Engineer: The target is an ankyrin repeat domain-containing protein from Paenibacillus: MCWGWTALHQAVDLSIDGTLQTGGSPGEEPVDILEYLLDRGADVHITDSKGSSPIDVAMSYKSEKIVQFLQEYRPVQPD

The starting antibody Fv, numbered sequentially along each chain: VH: EVQLVESGGGLVQPGGSLRLSCATSGFYSDDPNVSWVRQPPGKALEWLGFIILLGPTETTEYSASVKGRFSISRDNSQSILYLQMNTLRAEDSATYYCARVELSGGILNYWGQGTSVTVSS VL: DIVMTQSPSSLAVSAGEKVTMSCKSSQSLFYSNINKNLLAWYQQKPGQSPKLLIYWASTRYSGVPDRFTGSGSGTDFTLTINGVQAEDLAVYYCKQSYDLHTFGGGTKLELK

Predicted complex (target, then binder):
């Protein structure tokens, strides 16, 4: 669906949904690609054409880990 | 184990209405995104519509063939989706599936076993 | 609305042969935000629900044998089965998800 999803929207969706496909449990969602994107300036608040942000995607899945990760992320290398 | 189970199919007269249910279980979220798809006997799959929840926003969309006659809804307290079908016609006779939508690929990666609807003239 | 056209409508092959089938869309399915074509292939065996084989035109879904290969871009897509096996008897559907969803008409694969 072409709703204007950014790489971060997609990475959030794939991290959580990939966990479901493998029978994984809450708390097992990988964050490595999310951290990579965030370190390179991805915006957690940017919205798609329906008004949904990457955080909203995580909230829709009720993924406490990913919501908390995105809400608490702080760049470690200020430029 | 992820499951979707359709129910509520049966025989209905032309012009009638029928509500199908899609019970979901085993998903990480209680609010999975779902499409309805039908298949008349011996014919191709036809996508009917979806219901998508992203944060506070719930979006429904429909194929042109059913828009205005069919509606998709969610039971907020249960892991159940509905397909309300109104003004039924003989060409609506089909097996009806619900399938889980994965948004990034726009794919239907889990399917129910289907429920049969027959609209008799 | 995006129209999906599959050909041939049916074909018959012997076990071990290579099969190709075509899917064409009425407009491009390439989504530049993620550099992927929003095209998937589904397999439906007799009496069963469909199951996902390939997404993003060429990515195999988990558990799908590597004899299934998706290719193409834009408006022209191909599903290839290298070394058809008896369990591959099915109807194969392409589906676009660029603008809502649309299935193609299907290609029925029969074994001689």
């Amino acid at each position: 669906m072409c709703w204007g999803w950014t790489a971060l929207h997609q990475a959030v969706d794939l991290s959580i949904d990939g966990t479901l496909q493998t029978g994984g449990s809450p708390g097992e969602e990988p964050v490595d690609i999310l951290e990579y994107l965030l370190d390179r300036g991805a915006d957690v608040h940017i919205t798609d054409s329906k008004g949904s942000s990457p955080i909203d995607v995580a909230m829709s899945y009720k993924s406490e880990k990913i919501v908390q990760f995105l809400q608490e992320y702080r760049p470690v290398q200020p430029d | 184990e992820v499951q979707l189970v359709e129910s509520g199919g049966g025989l209905v007269q032309p012009g009638g209405s029928l509500r199908l249910s899609c019970a979901t279980s085993g998903f990480y979220s209680d609010d999975p995104n779902v499409s309805w798809v039908r298949q008349p006997p011996g014919k191709a799959l036809e996508w009917l519509g979806f219901i998508i929840l992203l944060g506070p926003t719930e979006t429904t969309e429909y194929s042109a063939s059913v828009k205005g006659r069919f509606s998709i809804s969610r039971d907020n307290s249960q892991s159940i989706l509905y397909l309300q079908m109104n003004t039924l016609r003989a060409e609506d006779s089909a097996t009806y599936y619900c399938a889980r939508v994965e948004l990034s690929g726009g794919i239907l990666n889990y399917w129910g076993q289907g429920t049969s609807v027959t609209v008799s003239s | 609305d995006i129209v999906m056209t599959q050909s041939p409508s049916s074909l018959a092959v012997s076990a071990g042969e290579k099969v190709t089938m075509s899917c064409k869309s009425s407009q491009s399915l390439f989504y530049s935000n993620i550099n992927k074509n929003l095209l998937a292939w589904y397999q439906q065996k007799p009496g069963q629900s469909p199951k996902l084989l390939i997404y993003w035109a060429s990515t195999r879904y988990s558990g799908v044998p590597d004899r299934f290969t998706g290719s193409g871009s834009g408006t022209d897509f191909t599903l290839t089965i290298n070394g058809v096996q008896a369990e591959d008897l099915a109807v194969y559907y392409c589906k676009q998800s660029y603008d809502l969803h649309t299935f193609g008409g299907g290609t029925k694969l029969e074994l001689k």

Analyst: All structures and outcomes here are predicted rather than measured, and real binding may differ.

Engineer: Give me a call on the first step, heavy T57N/E58Y/E102T: keep, cut, or indifferent?

Analyst: Indifferent; predicted binding is about flat, so the starting design remains the incumbent. Heavy E102T removes a negative charge near target D13 and D17, but gives up packing on D17. Heavy N57 and Y58 make no lasting contact, and heavy S29 loses its hydrogen bond to target S60. Gains and losses may cancel.

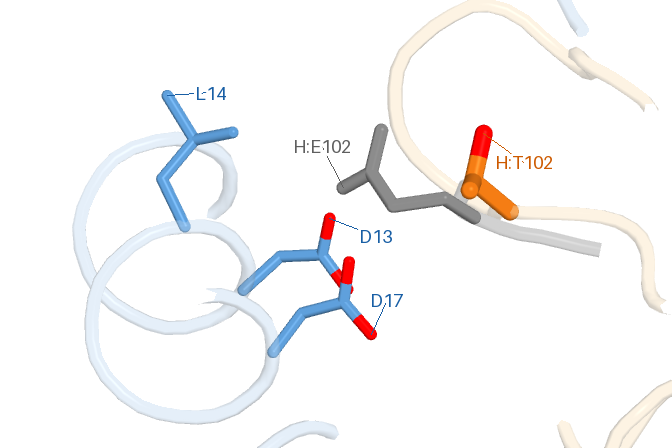
Heavy E102T beside target D13, L14 and D17, with the old side chain gray, the new one orange and target residues blue. These views use one predicted model apiece and draw its polar contacts as dashes; the description keeps to bonds found in a majority of the models.

Engineer: In the model, does heavy N33R/G55I tighten or loosen the complex?

Analyst: It tightens the modelled complex greatly, and both edits enter the incumbent. Heavy N33 had no steady partner, whereas arginine forms a salt bridge with target D13 and both packs against and hydrogen-bonds to target Y61. Heavy I55 keeps a backbone hydrogen bond to target S60 and adds a hydrophobic side chain against target D56, M59 and S60. Either edit or both could be responsible.

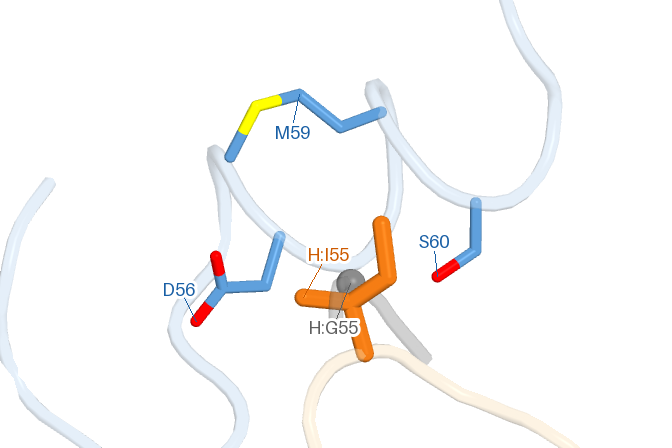
Heavy G55I with target D56, M59 and S60.

Engineer: Is heavy I55A/E58Y with light Y31D an improvement or a regression over the incumbent?

Analyst: A large predicted regression, with no reliable placement on the target. Alanine trims away the side chain that lay against target D56, M59 and S60, and light Y31D replaces a tyrosine that hydrogen-bonded to the target W5 backbone. Both are plausible costs.

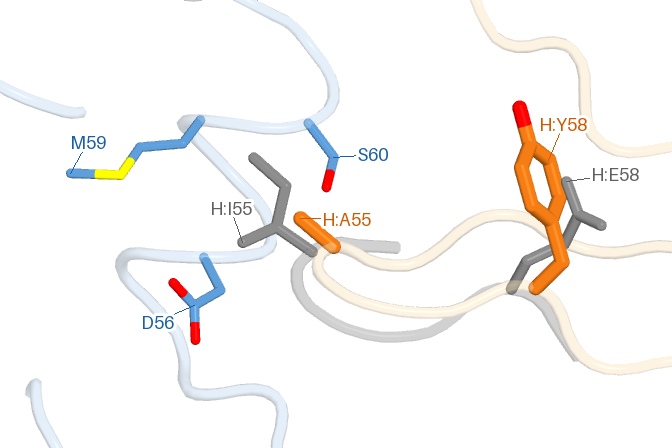
Heavy I55A/E58Y with target D56, M59 and S60.

Engineer: Rate heavy F50M/S104T with light Y31L: helps, hurts, or neutral?

Analyst: Hurts, by the prediction. Heavy M50 loses the aromatic contact with target W3, and light L31 lacks the hydroxyl to bond with the target W5 backbone. Heavy T104 keeps its hydrogen bonds to target D13 but no longer rests against target Q10. The blame cannot be divided among them.

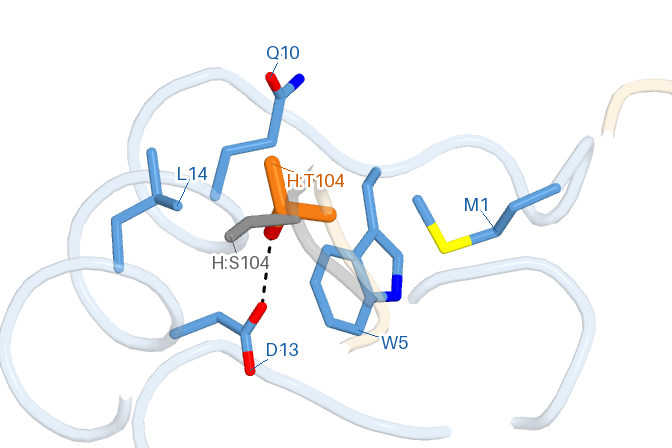
Heavy S104T among target Q10, D13 and L14.

Engineer: Your call on light I34R: keep, cut, or indifferent?

Analyst: Cut; predicted binding worsens sharply. Isoleucine sat against target Q10, and with arginine the model finds no dependable pose. This lone edit suggests that a long, positive side chain fits poorly beside that helix.

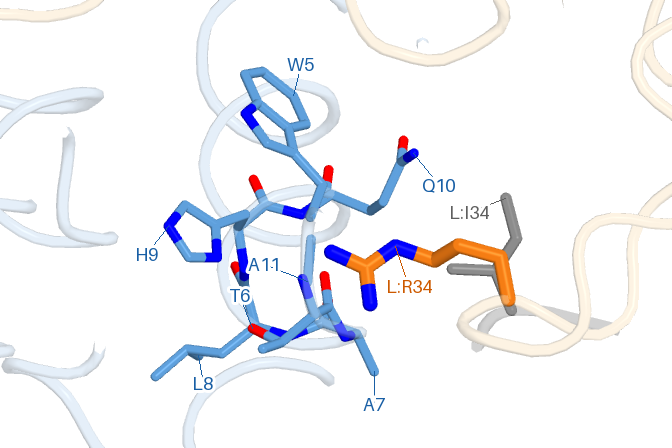
Light I34R laid onto the earlier design's pose, near target W5, H9 and Q10.

Engineer: Does heavy P56A/L103A tighten or loosen the modelled complex?

Analyst: It loosens it severely, leaving the predicted docking uncertain. Heavy P56 rested on target G51, and heavy L103 on target W5. Alanine offers neither proline's rigidity nor leucine's hydrophobic reach, and either loss might matter.

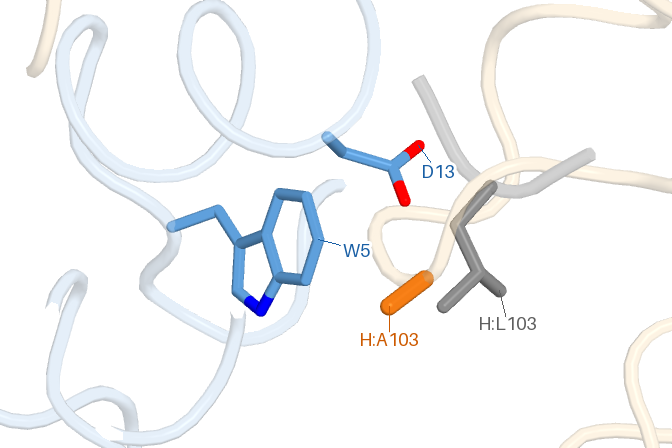
Heavy L103A with target W5 and D13.

Engineer: Is heavy G26M with light N33D/Y98G an improvement or a regression?

Analyst: A regression in predicted binding. Light D33 loses the hydrogen bond to the target W5 backbone, perhaps because aspartate cannot donate one as asparagine does, and light Y31 loses its bond there too. Light G98 only grazes target C2, where tyrosine packed. Heavy M26 finds no stable partner.

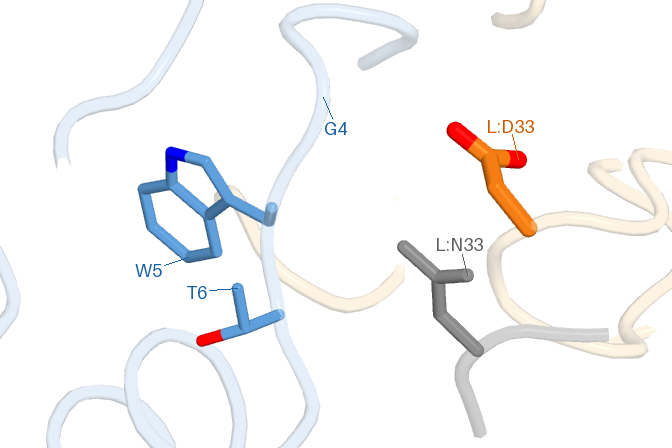
Light N33D beside target G4, W5 and T6.

Engineer: Rate heavy Y110I: helps, hurts, or neutral?

Analyst: It hurts in the model. Tyrosine only brushed target Q21, while isoleucine packs against it, as does heavy N109. These added contacts do not explain the decline.

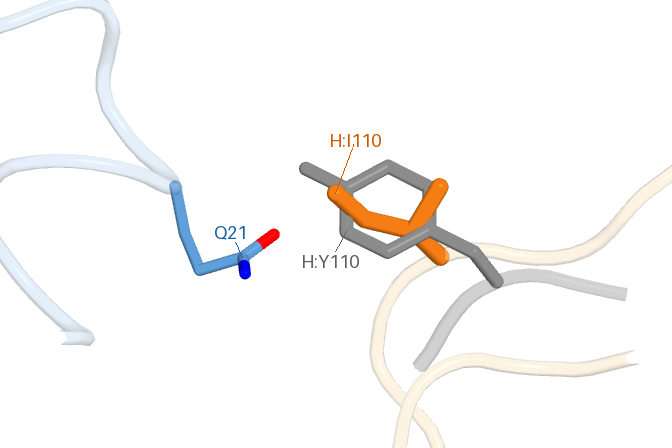
Heavy Y110I beside target Q21.

Engineer: Give me a call on heavy L103Y: keep, cut, or indifferent?

Analyst: Cut; computed binding worsens. Leucine packed against target W5, and tyrosine reaches target M1 and W3 as well. The bigger, more polar ring may suit this hydrophobic patch less well, though the contacts alone do not show why.

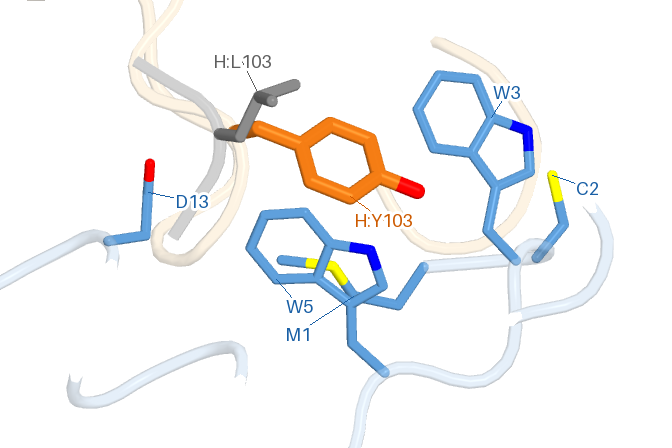
Heavy L103Y among target M1, W3 and W5.

Engineer: Does heavy T57K tighten or loosen the complex?

Analyst: It tightens the predicted complex and joins the incumbent. Threonine's hydrogen bond to the target K50 backbone gives way to lysine packing against that residue, and heavy T59 now packs there too. Both lysines are positive, so the benefit may come from contact along their hydrocarbon stems.

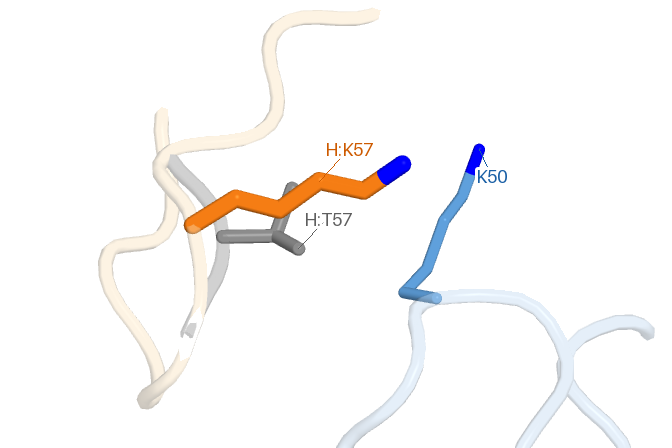
Heavy T57K beside target K50.

Engineer: Is heavy D31F/E102R with light I34D an improvement or a regression?

Analyst: A predicted regression. Locally the chemistry looks favorable: heavy R102 replaces charge repulsion with a salt bridge to target D17, heavy F31 lies against target S60, and light D34 trades packing on target Q10 for a hydrogen bond. However, heavy V2, G26 and Y28 all let go of target Q21, which may outweigh those gains.

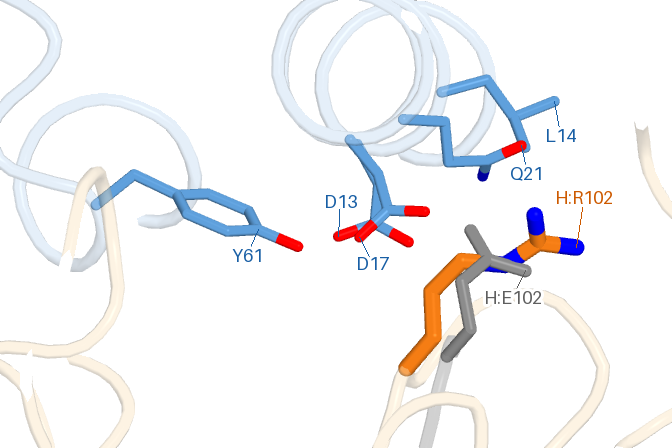
Heavy E102R with target D13, L14 and D17.

Engineer: Rate just heavy D31F with light I34D: helps, hurts, or neutral?

Analyst: Hurts badly, in the prediction. Heavy F31 covers target S60 and Y61, which aspartate hardly reached, and light D34 bonds to target Q10, but the same target Q21 contacts disappear. The previous step fell less far, so heavy E102R seems useful in this background.

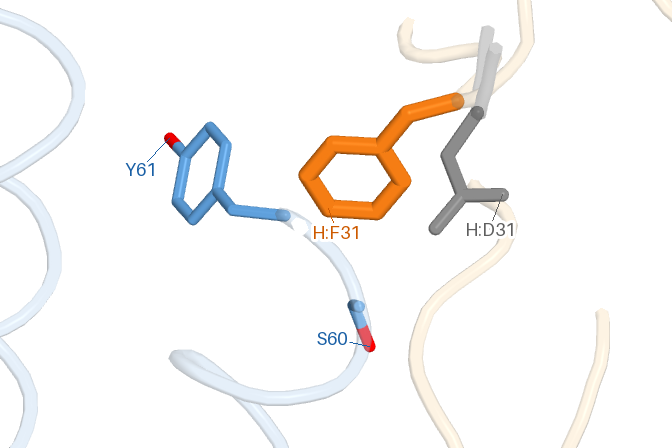
Heavy D31F beside target S60 and Y61.

Engineer: And heavy D31F/L53I with light I34D: keep, cut, or indifferent?

Analyst: Cut; expected binding worsens, though less than without heavy L53I. Heavy F31 and light D34 repeat their contacts, and the target Q21 losses recur. Heavy L53 skimmed target S60 and isoleucine has no steady contact, so the softer fall has no direct explanation.

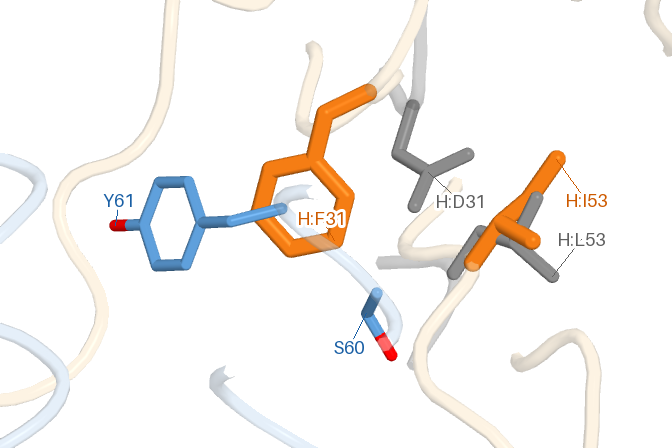
Heavy D31F/L53I with target S60 and Y61.

Engineer: Does heavy D31F/V101I tighten or loosen the complex?

Analyst: It loosens the modelled complex. Heavy F31 packs along target S60, Y61 and K62, while heavy position 101 has no steady partner before or after. The target Q21 contacts vanish again, now without light I34D, which points to heavy D31F as the likely source of that rearrangement.

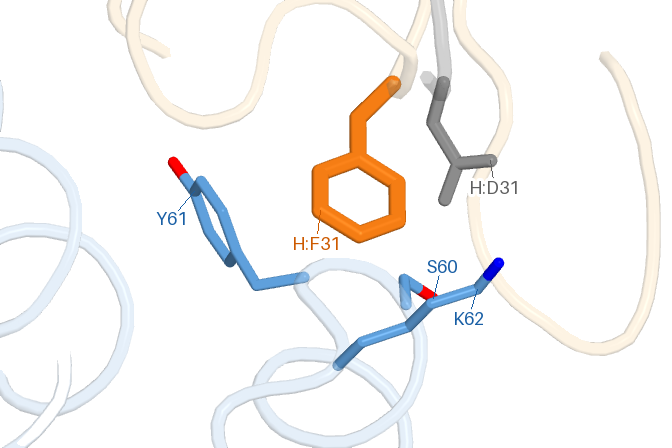
Heavy D31F with target S60, Y61 and K62.

Engineer: Is heavy L103Y/S104K an improvement or a regression?

Analyst: A steep predicted regression, with no trustworthy pose. Heavy L103Y was already unfavorable alone, and lysine appears to add to the damage. Heavy S104 sat against target D13 and L14, where a long side chain may not fit despite the attractive negative charge.

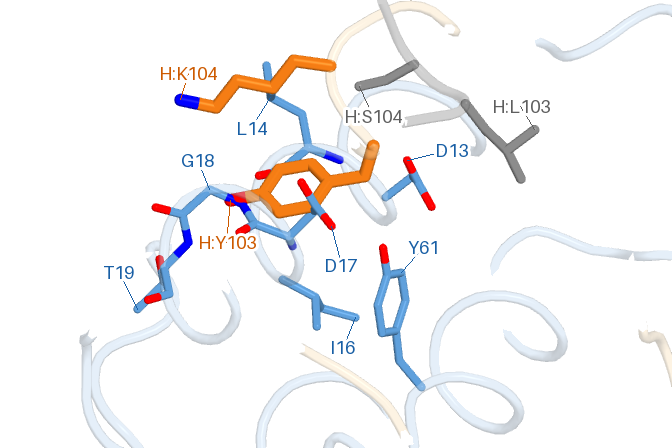
Heavy L103Y/S104K laid onto the earlier design's pose, near target D13, L14 and D17.

Engineer: Rate heavy L103M: helps, hurts, or neutral?

Analyst: Hurts, as modelled. Like tyrosine, methionine extends beyond target W5 to M1 and W3, while heavy V2 and G26 lose touch with target Q21. Leucine's compact, branched shape may matter more than wider reach.

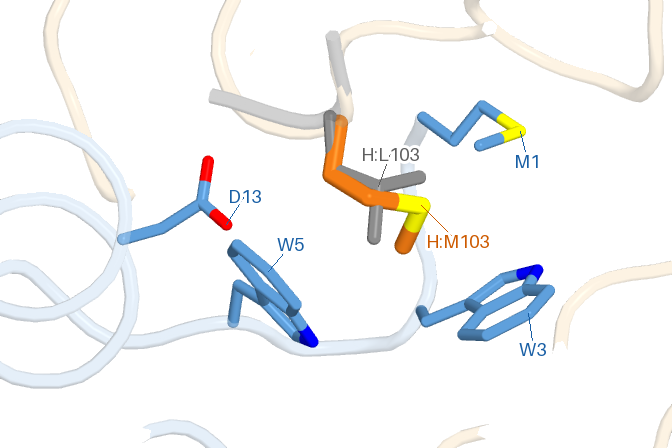
Heavy L103M among target M1, W3 and W5.

Engineer: Your call on heavy D31F/I107F with light I34D: keep, cut, or indifferent?

Analyst: Keep; predicted binding improves, and all three edits enter the incumbent. Heavy F31 again meets target S60 and Y61, and light D34 bonds to target Q10. That pair alone fared far worse, so heavy I107F makes the difference, although neither residue at that position steadily touches the target. The pose shifts: the earlier target Q21 contacts still go, but heavy F27 now packs against target L20 and Q21, and heavy Y28 against target P26. Heavy F107 may act indirectly, by reshaping the loops.

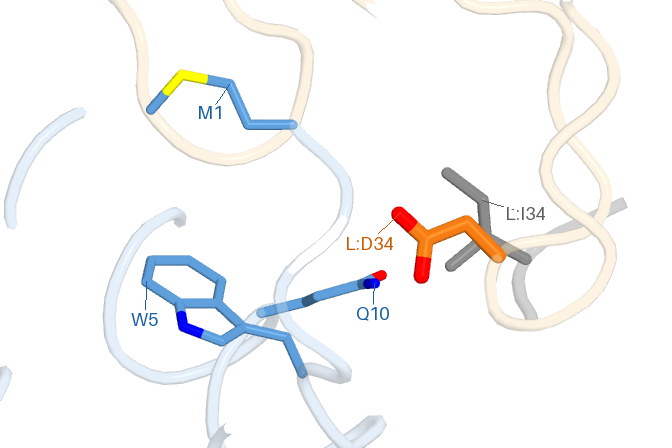
Light I34D near target M1, W5 and Q10, with the old binder laid onto the new pose.

Engineer: Does heavy R100A/G105V tighten or loosen the complex?

Analyst: It loosens the computed complex drastically, and no convincing pose remains. Alanine cannot make heavy R100's salt bridge to target D17. Valine adds bulk and restricts the backbone where glycine just grazed target M1. This step does not separate the two effects.

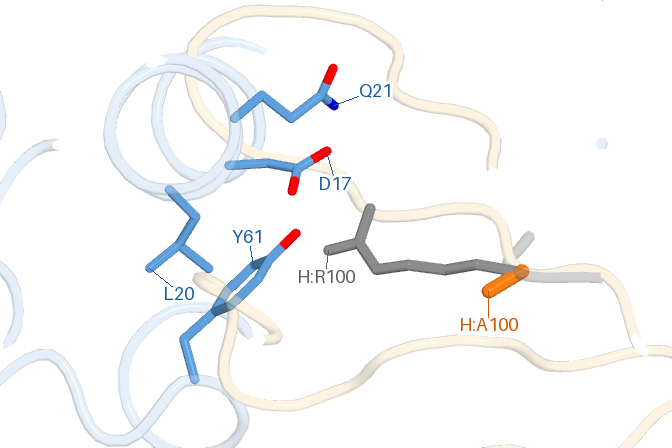
Heavy R100A laid onto the earlier design's pose, near target D17, L20, Q21 and Y61.

Engineer: Which design is best overall?

Analyst: The one carrying heavy D31F/N33R/G55I/T57K/I107F and light I34D, predicted to bind far better than the start, in a confidently modelled pose: VH: EVQLVESGGGLVQPGGSLRLSCATSGFYSDFPRVSWVRQPPGKALEWLGFIILLIPKETTEYSASVKGRFSISRDNSQSILYLQMNTLRAEDSATYYCARVELSGGFLNYWGQGTSVTVSS VL: DIVMTQSPSSLAVSAGEKVTMSCKSSQSLFYSNDNKNLLAWYQQKPGQSPKLLIYWASTRYSGVPDRFTGSGSGTDFTLTINGVQAEDLAVYYCKQSYDLHTFGGGTKLELK

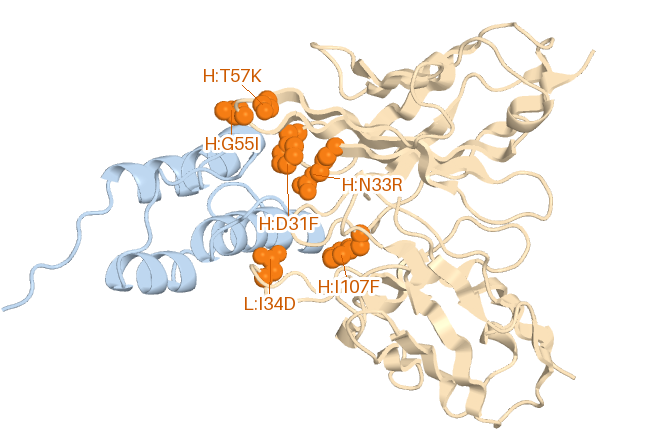
The whole final complex, with the target pale blue, the binder pale orange and side chains that differ from the start as orange spheres.

Engineer: What does this target want from a binder?

Analyst: The predictions favor arginines at heavy 33 and 100 facing the acidic helix, where both end up paired with target D17. They favor hydrophobic packing from heavy L54, I55 and P56 along target G51 to M59, with lysine at heavy 57. Around target M1 to W5, they favor leucine at heavy 103, aromatics at heavy 50 and light 98, and hydrogen bonds to the target backbone from light Y31 and N33. Several of these preferences rest on grouped edits. Phenylalanine at heavy 31 and aspartate at light 34 pay off only alongside heavy F107.

The predictions disfavor arginine at light 34, isoleucine at heavy 110, tyrosine or methionine at heavy 103, and probably lysine at heavy 104. They also suggest preserving a hold on target Q21, since extra contacts elsewhere often fail to make up for losses there.